User: The target is transketolase from a Pseudomonadota bacterium, possibly just one domain of it. Where does this 67-residue minibinder sit on it?

Target: MTGLRSIPNLNVFRPADAAETFECWDHAISFDGTPSIIAVSRQKVDPIRKEFTKENKCSAGAYEISRTKSEIDLTILATGSEVNLAIEVSQKLATENIYSKVISMPCHELFDIQKKEYKSKILNETKHKISIEASTTDYWKKYVGENGIAFGIDDFGKSAPYQKIYEHFGLTTINIVKKVKEMINK

Starting binder: RTPAQEAALAKGERRFRESVQNFALTYEQYRLASDDGEFDDVEQAFIDRALEVVSNDAQEFQDALNQ

This is the structural model for those sequences.
């Protein structure tokens, strides 16, 4: 996925559930002047969209799927199948009085071309931001900034079974919550 | 047919084909996620929306064929 993100004028969609799959492909059909790739999970993925909207939320490239309080401490960005993990992390943090919003980012190329006001609304509500994706983290650093953590797969890379990948990268709710608490408390 | 009519026909056929494929994939993903074979109201609404798009594209393609 990271290599595809380097190709100019290519929209790479990573939908998080069936609703996002519909919206991503519908966008690709409607705006056919830009080539698109839609990377869907081959595994069962629990739905994240809990309200129907006729508005295509994925066309913005990133949108808020949930928040645990009106005033929040943390923004959690995720894509594809990791959005469910981000929601679980958000819920667990709330039990420890750390409140957050979860941003699903099915297409960062579409997000990057949004108006500055929209991008600021998504990214600049909180000082601390994290990202969660089972891929290399460099691409997320422009969103989470110096005060954030990009959770991913940077240097494990060699010949690991997928189960070992999750455990060794710390892409688990327990580890992410632990790291967030350390970050916010310094 | 005029060049404009041929372009409309090609566009209509492509949009109809792709909206059918989108519906099929969206439905299959909801089906795979369903442990009990039931869709809740939100899931059904997205399925219905995807089918509505197919129906609209079918009509547009038929209109292009009838020119």
């Amino acid at each position: 996925m990271t290599g595809l993100r380097s190709i100019p004028n290519l929209n790479v969609f990573r939908p998080a559930d069936a609703a996002e799959t519909f919206e991503c492909w519908d966008h690709a059909i409607s705006f056919d002047g830009t080539p698109s790739i839609i990377a869907v999970s081959r595994q069962k993925v629990d739905p994240i969209r809990k309200e129907f909207t006729k508005e295509n939320k994925c066309s913005a490239g990133a949108y808020e799927i949930s928040r645990t309080k009106s005033e929040i401490d943390l923004t959690i960005l995720a894509t594809g199948s990791e959005v469910n993990l981000a929601i679980e992390v958000s819920q667990k943090l709330a039990t420890e009085n750390i409140y957050s919003k979860v941003i699903s980012m099915p297409c960062h190329e579409l997000f990057d071309i949004q108006k500055k006001e929209y991008k600021s609304k998504i990214l600049n509500e909180t000082k601390h931001k994290i990202s969660i994706e089972a891929s290399t983290t460099d691409y997320w650093k422009k969103y989470v900034g110096e005060n954030g953590i990009a959770f991913g797969i940077d240097d494990f890379g060699k010949s690991a079974p997928y189960q070992k990948i999750y455990e060794h990268f710390g892409l688990t709710t327990i580890n992410i919550v632990k790291k967030v608490k350390e970050m916010i408390n310094k | 047919r005029t060049p404009a009519q041929e372009a409309a026909l090609a566009k209509g056929e492509r949009r109809f084909r792709e909206s059918v494929q989108n519906f099929a994939l969206t439905y299959e993903q909801y089906r795979l996620a369903s442990d009990d074979g039931e869709f809740d109201d939100v899931e059904q609404a997205f399925i219905d929306r995807a089918l509505e798009v197919v129906s609209n594209d079918a009509q547009e393609f038929q209109d292009a064929l009838n020119q």

Model: Its two helices cover a helical patch around target Ala18, Phe22, Trp25 and Ile29, plus a loop carrying Phe52. All structures and binding effects here are predicted; none are measured.

User: Does E18L improve binding over the baseline, our best design so far?

Model: No, predicted binding is on a par, so it is dropped. In helix 1, leucine meets target Ile29 as glutamate does, while binder Gln21 loses contact with target Trp25. Extra hydrophobicity here brings no evident gain.

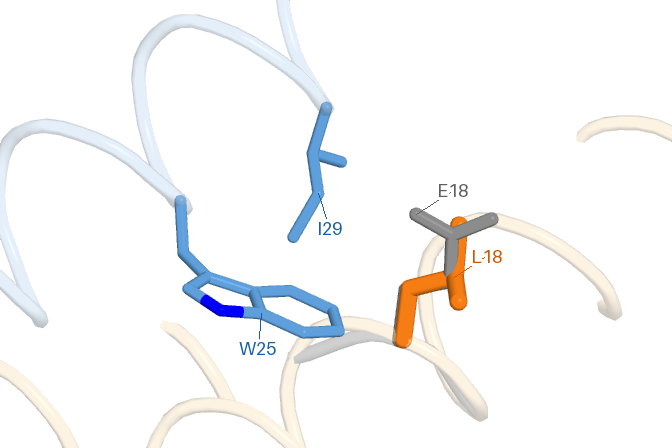
E18L beside target Trp25 and Ile29, with the old side chain gray, the new one orange and target residues blue. Each close-up shows one of several predicted models, with close polar atoms joined by dashes; the text goes by what most predictions agree on, which may be fewer bonds.

User: Does V42W retain less affinity than the baseline?

Model: Yes, far less is predicted. Binder Val42, in helix 2, rests against target Lys50 and Glu51, whereas the tryptophan candidate cannot be placed reliably. The ring is probably too bulky for this loop, and valine stays.

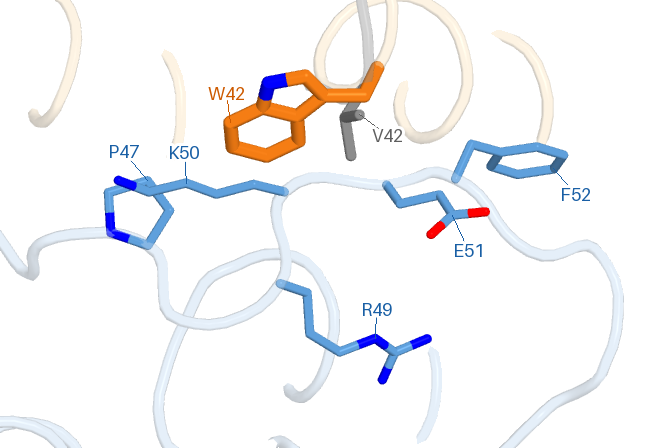
V42W beside target Lys50, Glu51 and Phe52.

User: Would E43Y outcompete the baseline?

Model: No, it is expected to lose badly. Binder Glu43 grazes target Pro47; tyrosine finds no lasting partner, and binder Arg15 loses contact with target Ile29. These small shifts hardly explain the drop.

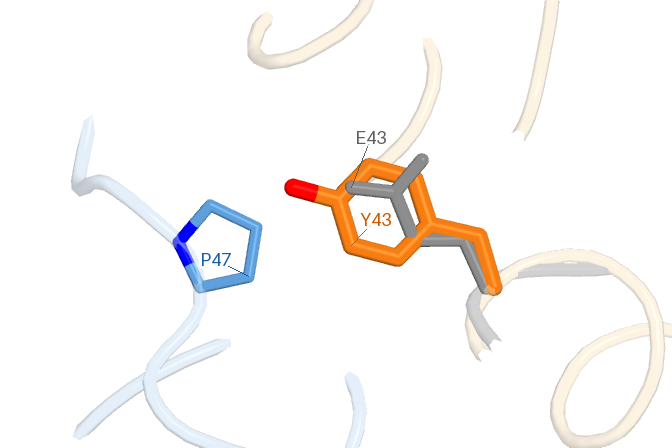
E43Y near target Pro47.

User: Where does Q29R stand relative to the baseline?

Model: Far behind in predicted binding. Binder Gln29, in helix 1, nestles against target Ala18 and Thr21, hydrogen bonding to the latter. With arginine, no dependable arrangement emerges, suggesting that a long, charged side chain fits poorly here.

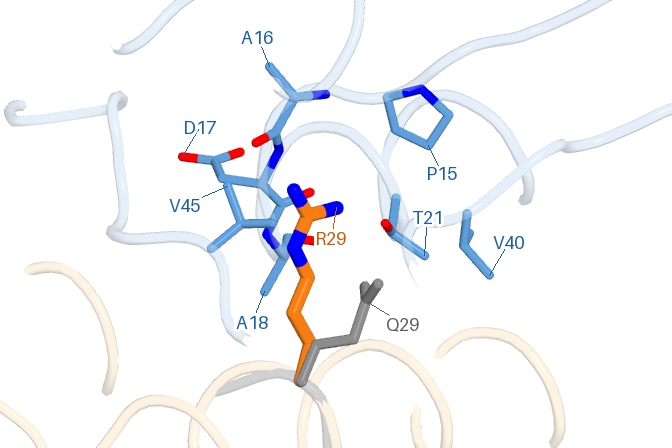
Q29R laid onto the earlier design's pose, near target Ala18, Thr21 and Val40.

User: With Q29M, L32K, F46W and D57Y together, would the complex be more or less stable?

Model: More stable, as modelled, and this candidate becomes the baseline. Binder Met29 keeps contact with target Ala18 and Thr21 without the hydrogen bond, and Lys32, like leucine, only brushes target Lys44. Binder Trp46 adds target Phe22 and Glu23 to that position's partners. Binder Tyr57 reaches target Ile29, where aspartate has no regular contact.

Elsewhere, binder Lys11 gains a salt bridge to target Asp32, and binder Arg15 hydrogen bonds to the target backbone at Ile29 and Ser30. Binder Thr26 and Tyr30 lose packing against target Ala18 and Ala19, respectively. Wider hydrophobic coverage may help, but no single replacement can take the credit.

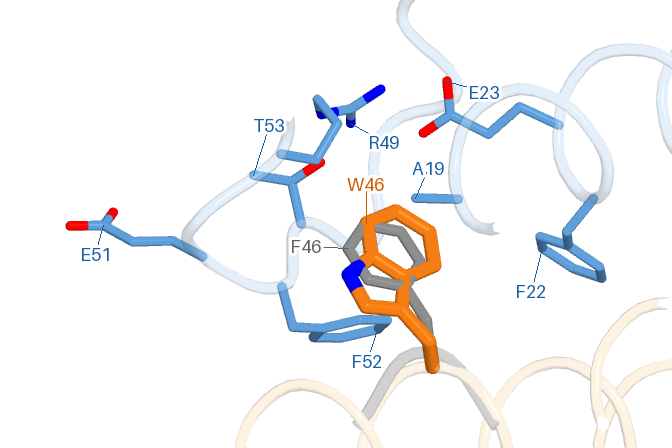
F46W among target Ala19, Phe22, Glu23, Arg49 and Phe52.

User: Does E52A improve binding?

Model: No, computed binding is on a par, so glutamate stays. Binder Glu52 skims target Lys54, and alanine has no stable contact. Binder Arg49 also parts from that lysine, losing both packing and a likely repulsion, which may cancel out.

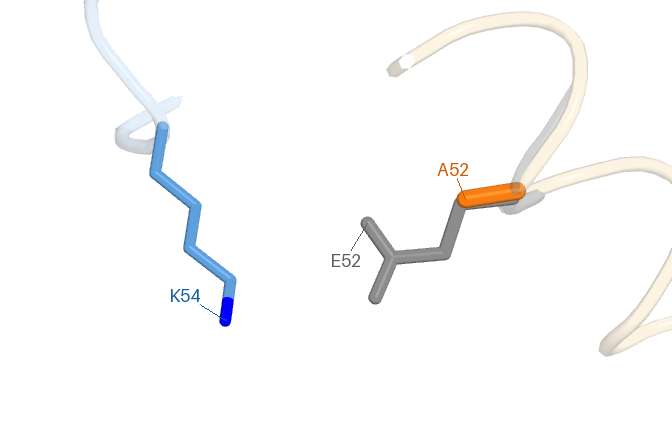
E52A near target Lys54.

User: Does V42I retain less affinity?

Model: No, it is predicted to retain about the same, and the baseline stands. Isoleucine keeps contact with target Glu51 but loses Lys50. Its shape, branched near the backbone like valine's, may be why it is tolerated.

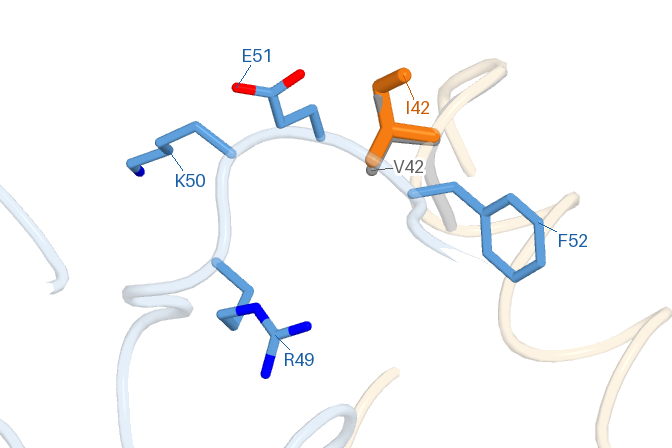
V42I beside target Lys50 and Glu51.

User: Would A50K outcompete the baseline?

Model: No, it is predicted to lose by a wide margin. Both side chains touch target Phe22 from helix 2. Binder Met29 gains target Val40, but binder Tyr30 loses its hydrogen bond to the backbone of target Ala19. Fitting a long, charged residue into alanine's space is probably costly.

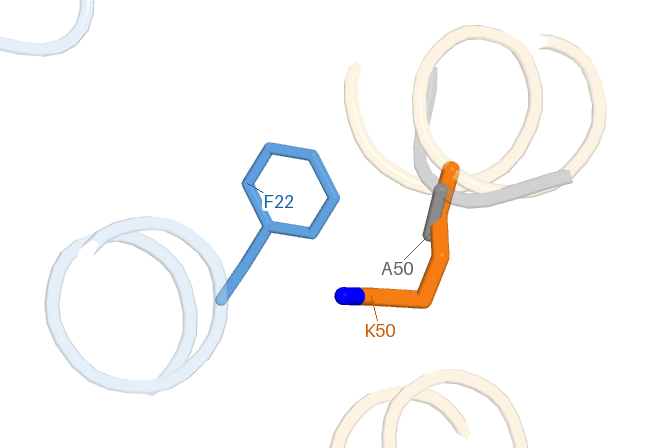
A50K against target Phe22.

User: Where does W46F stand?

Model: Ahead in predicted binding, making it the new baseline. Restoring phenylalanine gives up target Phe22 and Glu23 while keeping Ala19, Arg49 and Phe52. The smaller ring seems to fit better despite touching less, which suggests the earlier gain comes from among the three accompanying replacements.

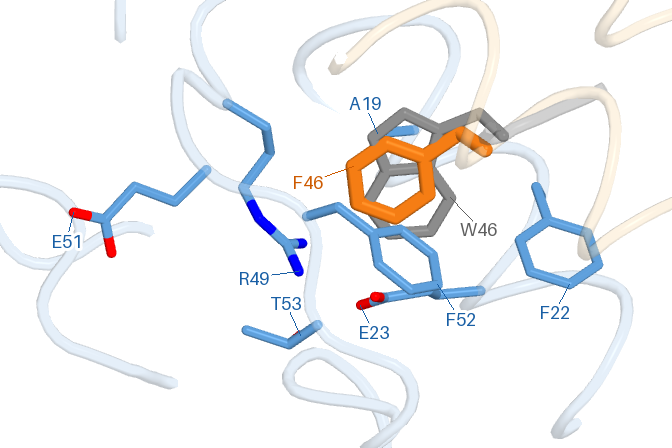
W46F among target Ala19, Phe22, Glu23, Arg49 and Phe52.

User: Would N22A make the complex more or less stable?

Model: About equally stable in the prediction, so asparagine stays. Alanine, in helix 1, still meets target Phe22 and Trp25 but loses the hydrogen bond to Phe22's backbone. Some other contacts with these rings vanish, while gains, including a hydrogen bond from binder Tyr57 to the backbone of target Asp26, may compensate.

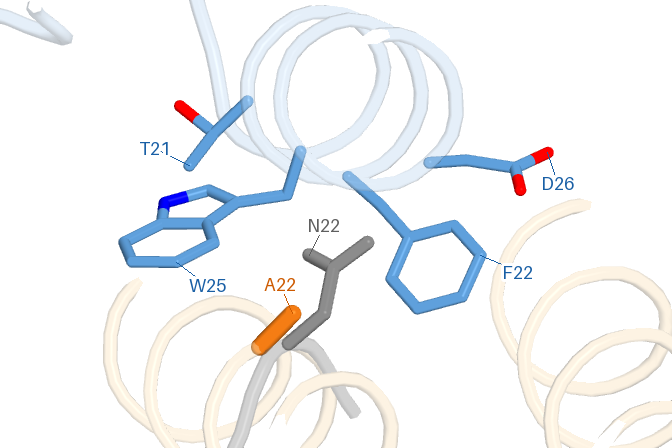
N22A beside target Phe22 and Trp25.

User: Does F46L improve binding?

Model: No, predicted binding declines sharply. Leucine keeps target Ala19 and picks up Phe22, but loses Arg49 and Phe52 in the target's loop. Binder Thr26 and Val42 also lose target Phe22 and Lys50, respectively. An aromatic ring seems necessary to span helix and loop.

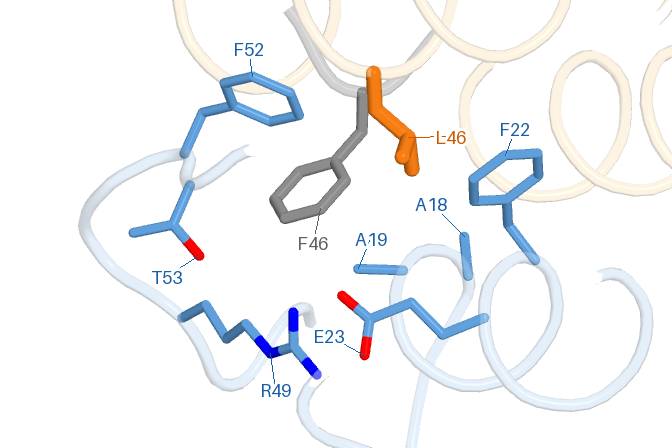
F46L among target Ala19, Phe22, Arg49 and Phe52.

User: Does a candidate with V42A, A45V, A50I and E52Q retain less affinity?

Model: Yes, much less is expected. In the baseline, these helix 2 positions meet target Lys50 and Glu51, Phe52, Phe22 and, faintly, Lys54. The candidate has no trustworthy placement. Enlarging both alanines may crowd the target's rings, but the effects cannot be separated.

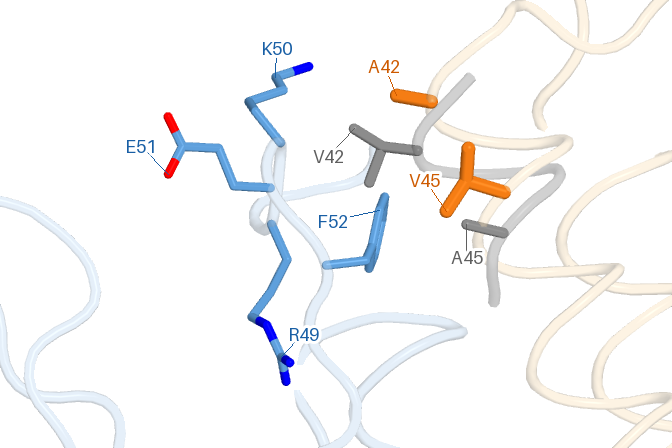
V42A and A45V near target Lys50, Glu51 and Phe52.

User: Would P3E, N22P, F46W and D48E together outcompete the baseline?

Model: No, the prediction has them losing heavily. Binder positions 3 and 48 stay off the interface, and Trp46 again adds target Phe22 and Glu23. Binder Pro22 keeps target Trp25 but loses both packing and hydrogen bonding with Phe22, while binder Gln21 and Leu25 leave Trp25. Proline may distort helix 1, though tryptophan probably costs something too.

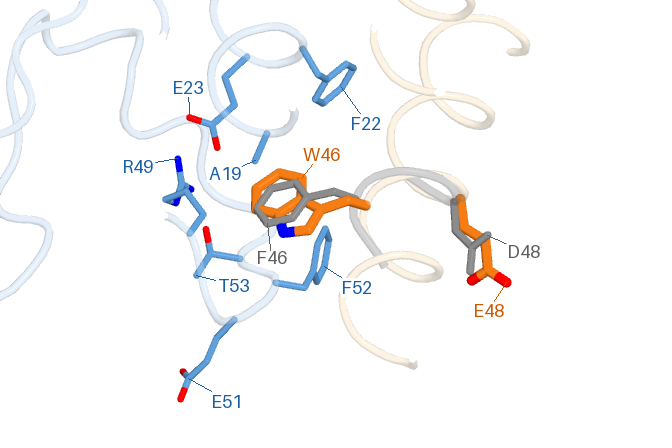
F46W and D48E with target Ala19, Phe22, Arg49 and Phe52.

User: Where does V42L stand?

Model: Behind the baseline in modelled binding. Leucine adds target Phe52 to Lys50 and Glu51, and binder Tyr57 gains a hydrogen bond to target Asp26, but binder Arg49 loses target Phe22. Branching farther from the backbone may shift how helix 2 sits.

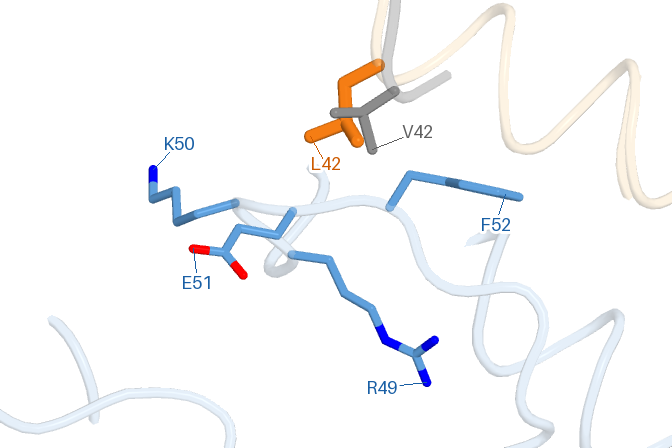
V42L beside target Lys50, Glu51 and Phe52.

User: Would Y30L make the complex more or less stable?

Model: Less stable, as computed, so tyrosine stays. Both residues touch target Ala18 from helix 1, and the contacts do not explain the decline.

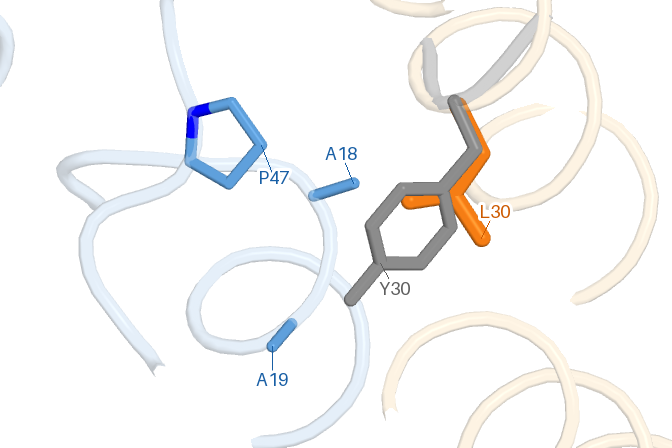
Y30L near target Ala18, Ala19 and Pro47.

User: Does Q21M improve binding?

Model: No, predicted binding is on a par, and glutamine stays. Either side chain lies against target Trp25, with no apparent advantage for the more hydrophobic one.

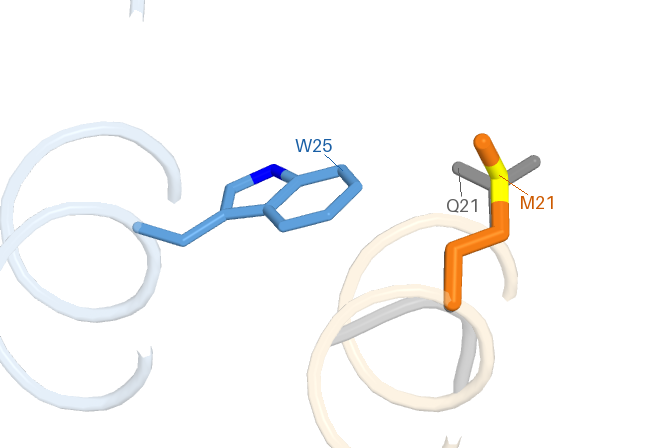
Q21M against target Trp25.

User: Which design is best overall?

Model: The one carrying Q29M, L32K and D57Y, with Phe46 restored. It is predicted to bind far better than the start, with a confidently modelled interface.

Final binder: RTPAQEAALAKGERRFRESVQNFALTYEMYRKASDDGEFDDVEQAFIDRALEVVSNYAQEFQDALNQ

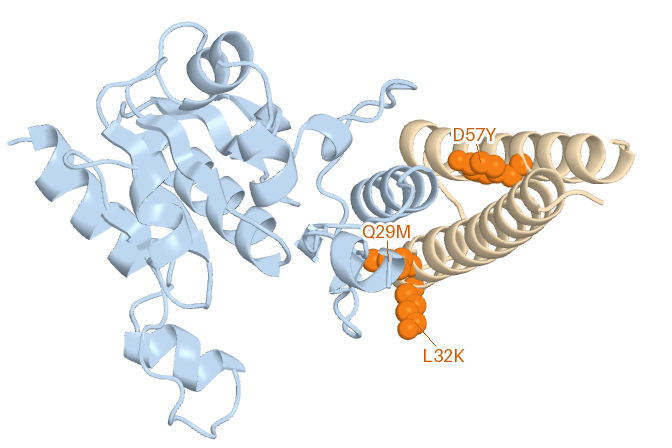
The final complex, with the target pale blue, the binder pale orange and side chains that differ from the start as orange spheres.

User: What does this target want from a binder?

Model: The predictions favor a closely fitted hydrophobic core. On the binder, that means phenylalanine at 46, bridging target Ala19 and Phe52; valine or isoleucine at 42; tyrosine over leucine at 30; and probably a small residue at 50, facing target Phe22. Binder Met29 near target Thr21 and Tyr57 against target Ile29 are favored as part of a group. At the edges, binder Lys11 and Arg15 pair with target Asp32, and binder Asp35 with target Lys44.

The predictions disfavor arginine at binder position 29, lysine at 50, leucine or tryptophan at 42 or 46, and possibly proline at 22. Added hydrophobicity at 18 or 21 makes little difference, and extra contacts alone do not ensure better predicted binding.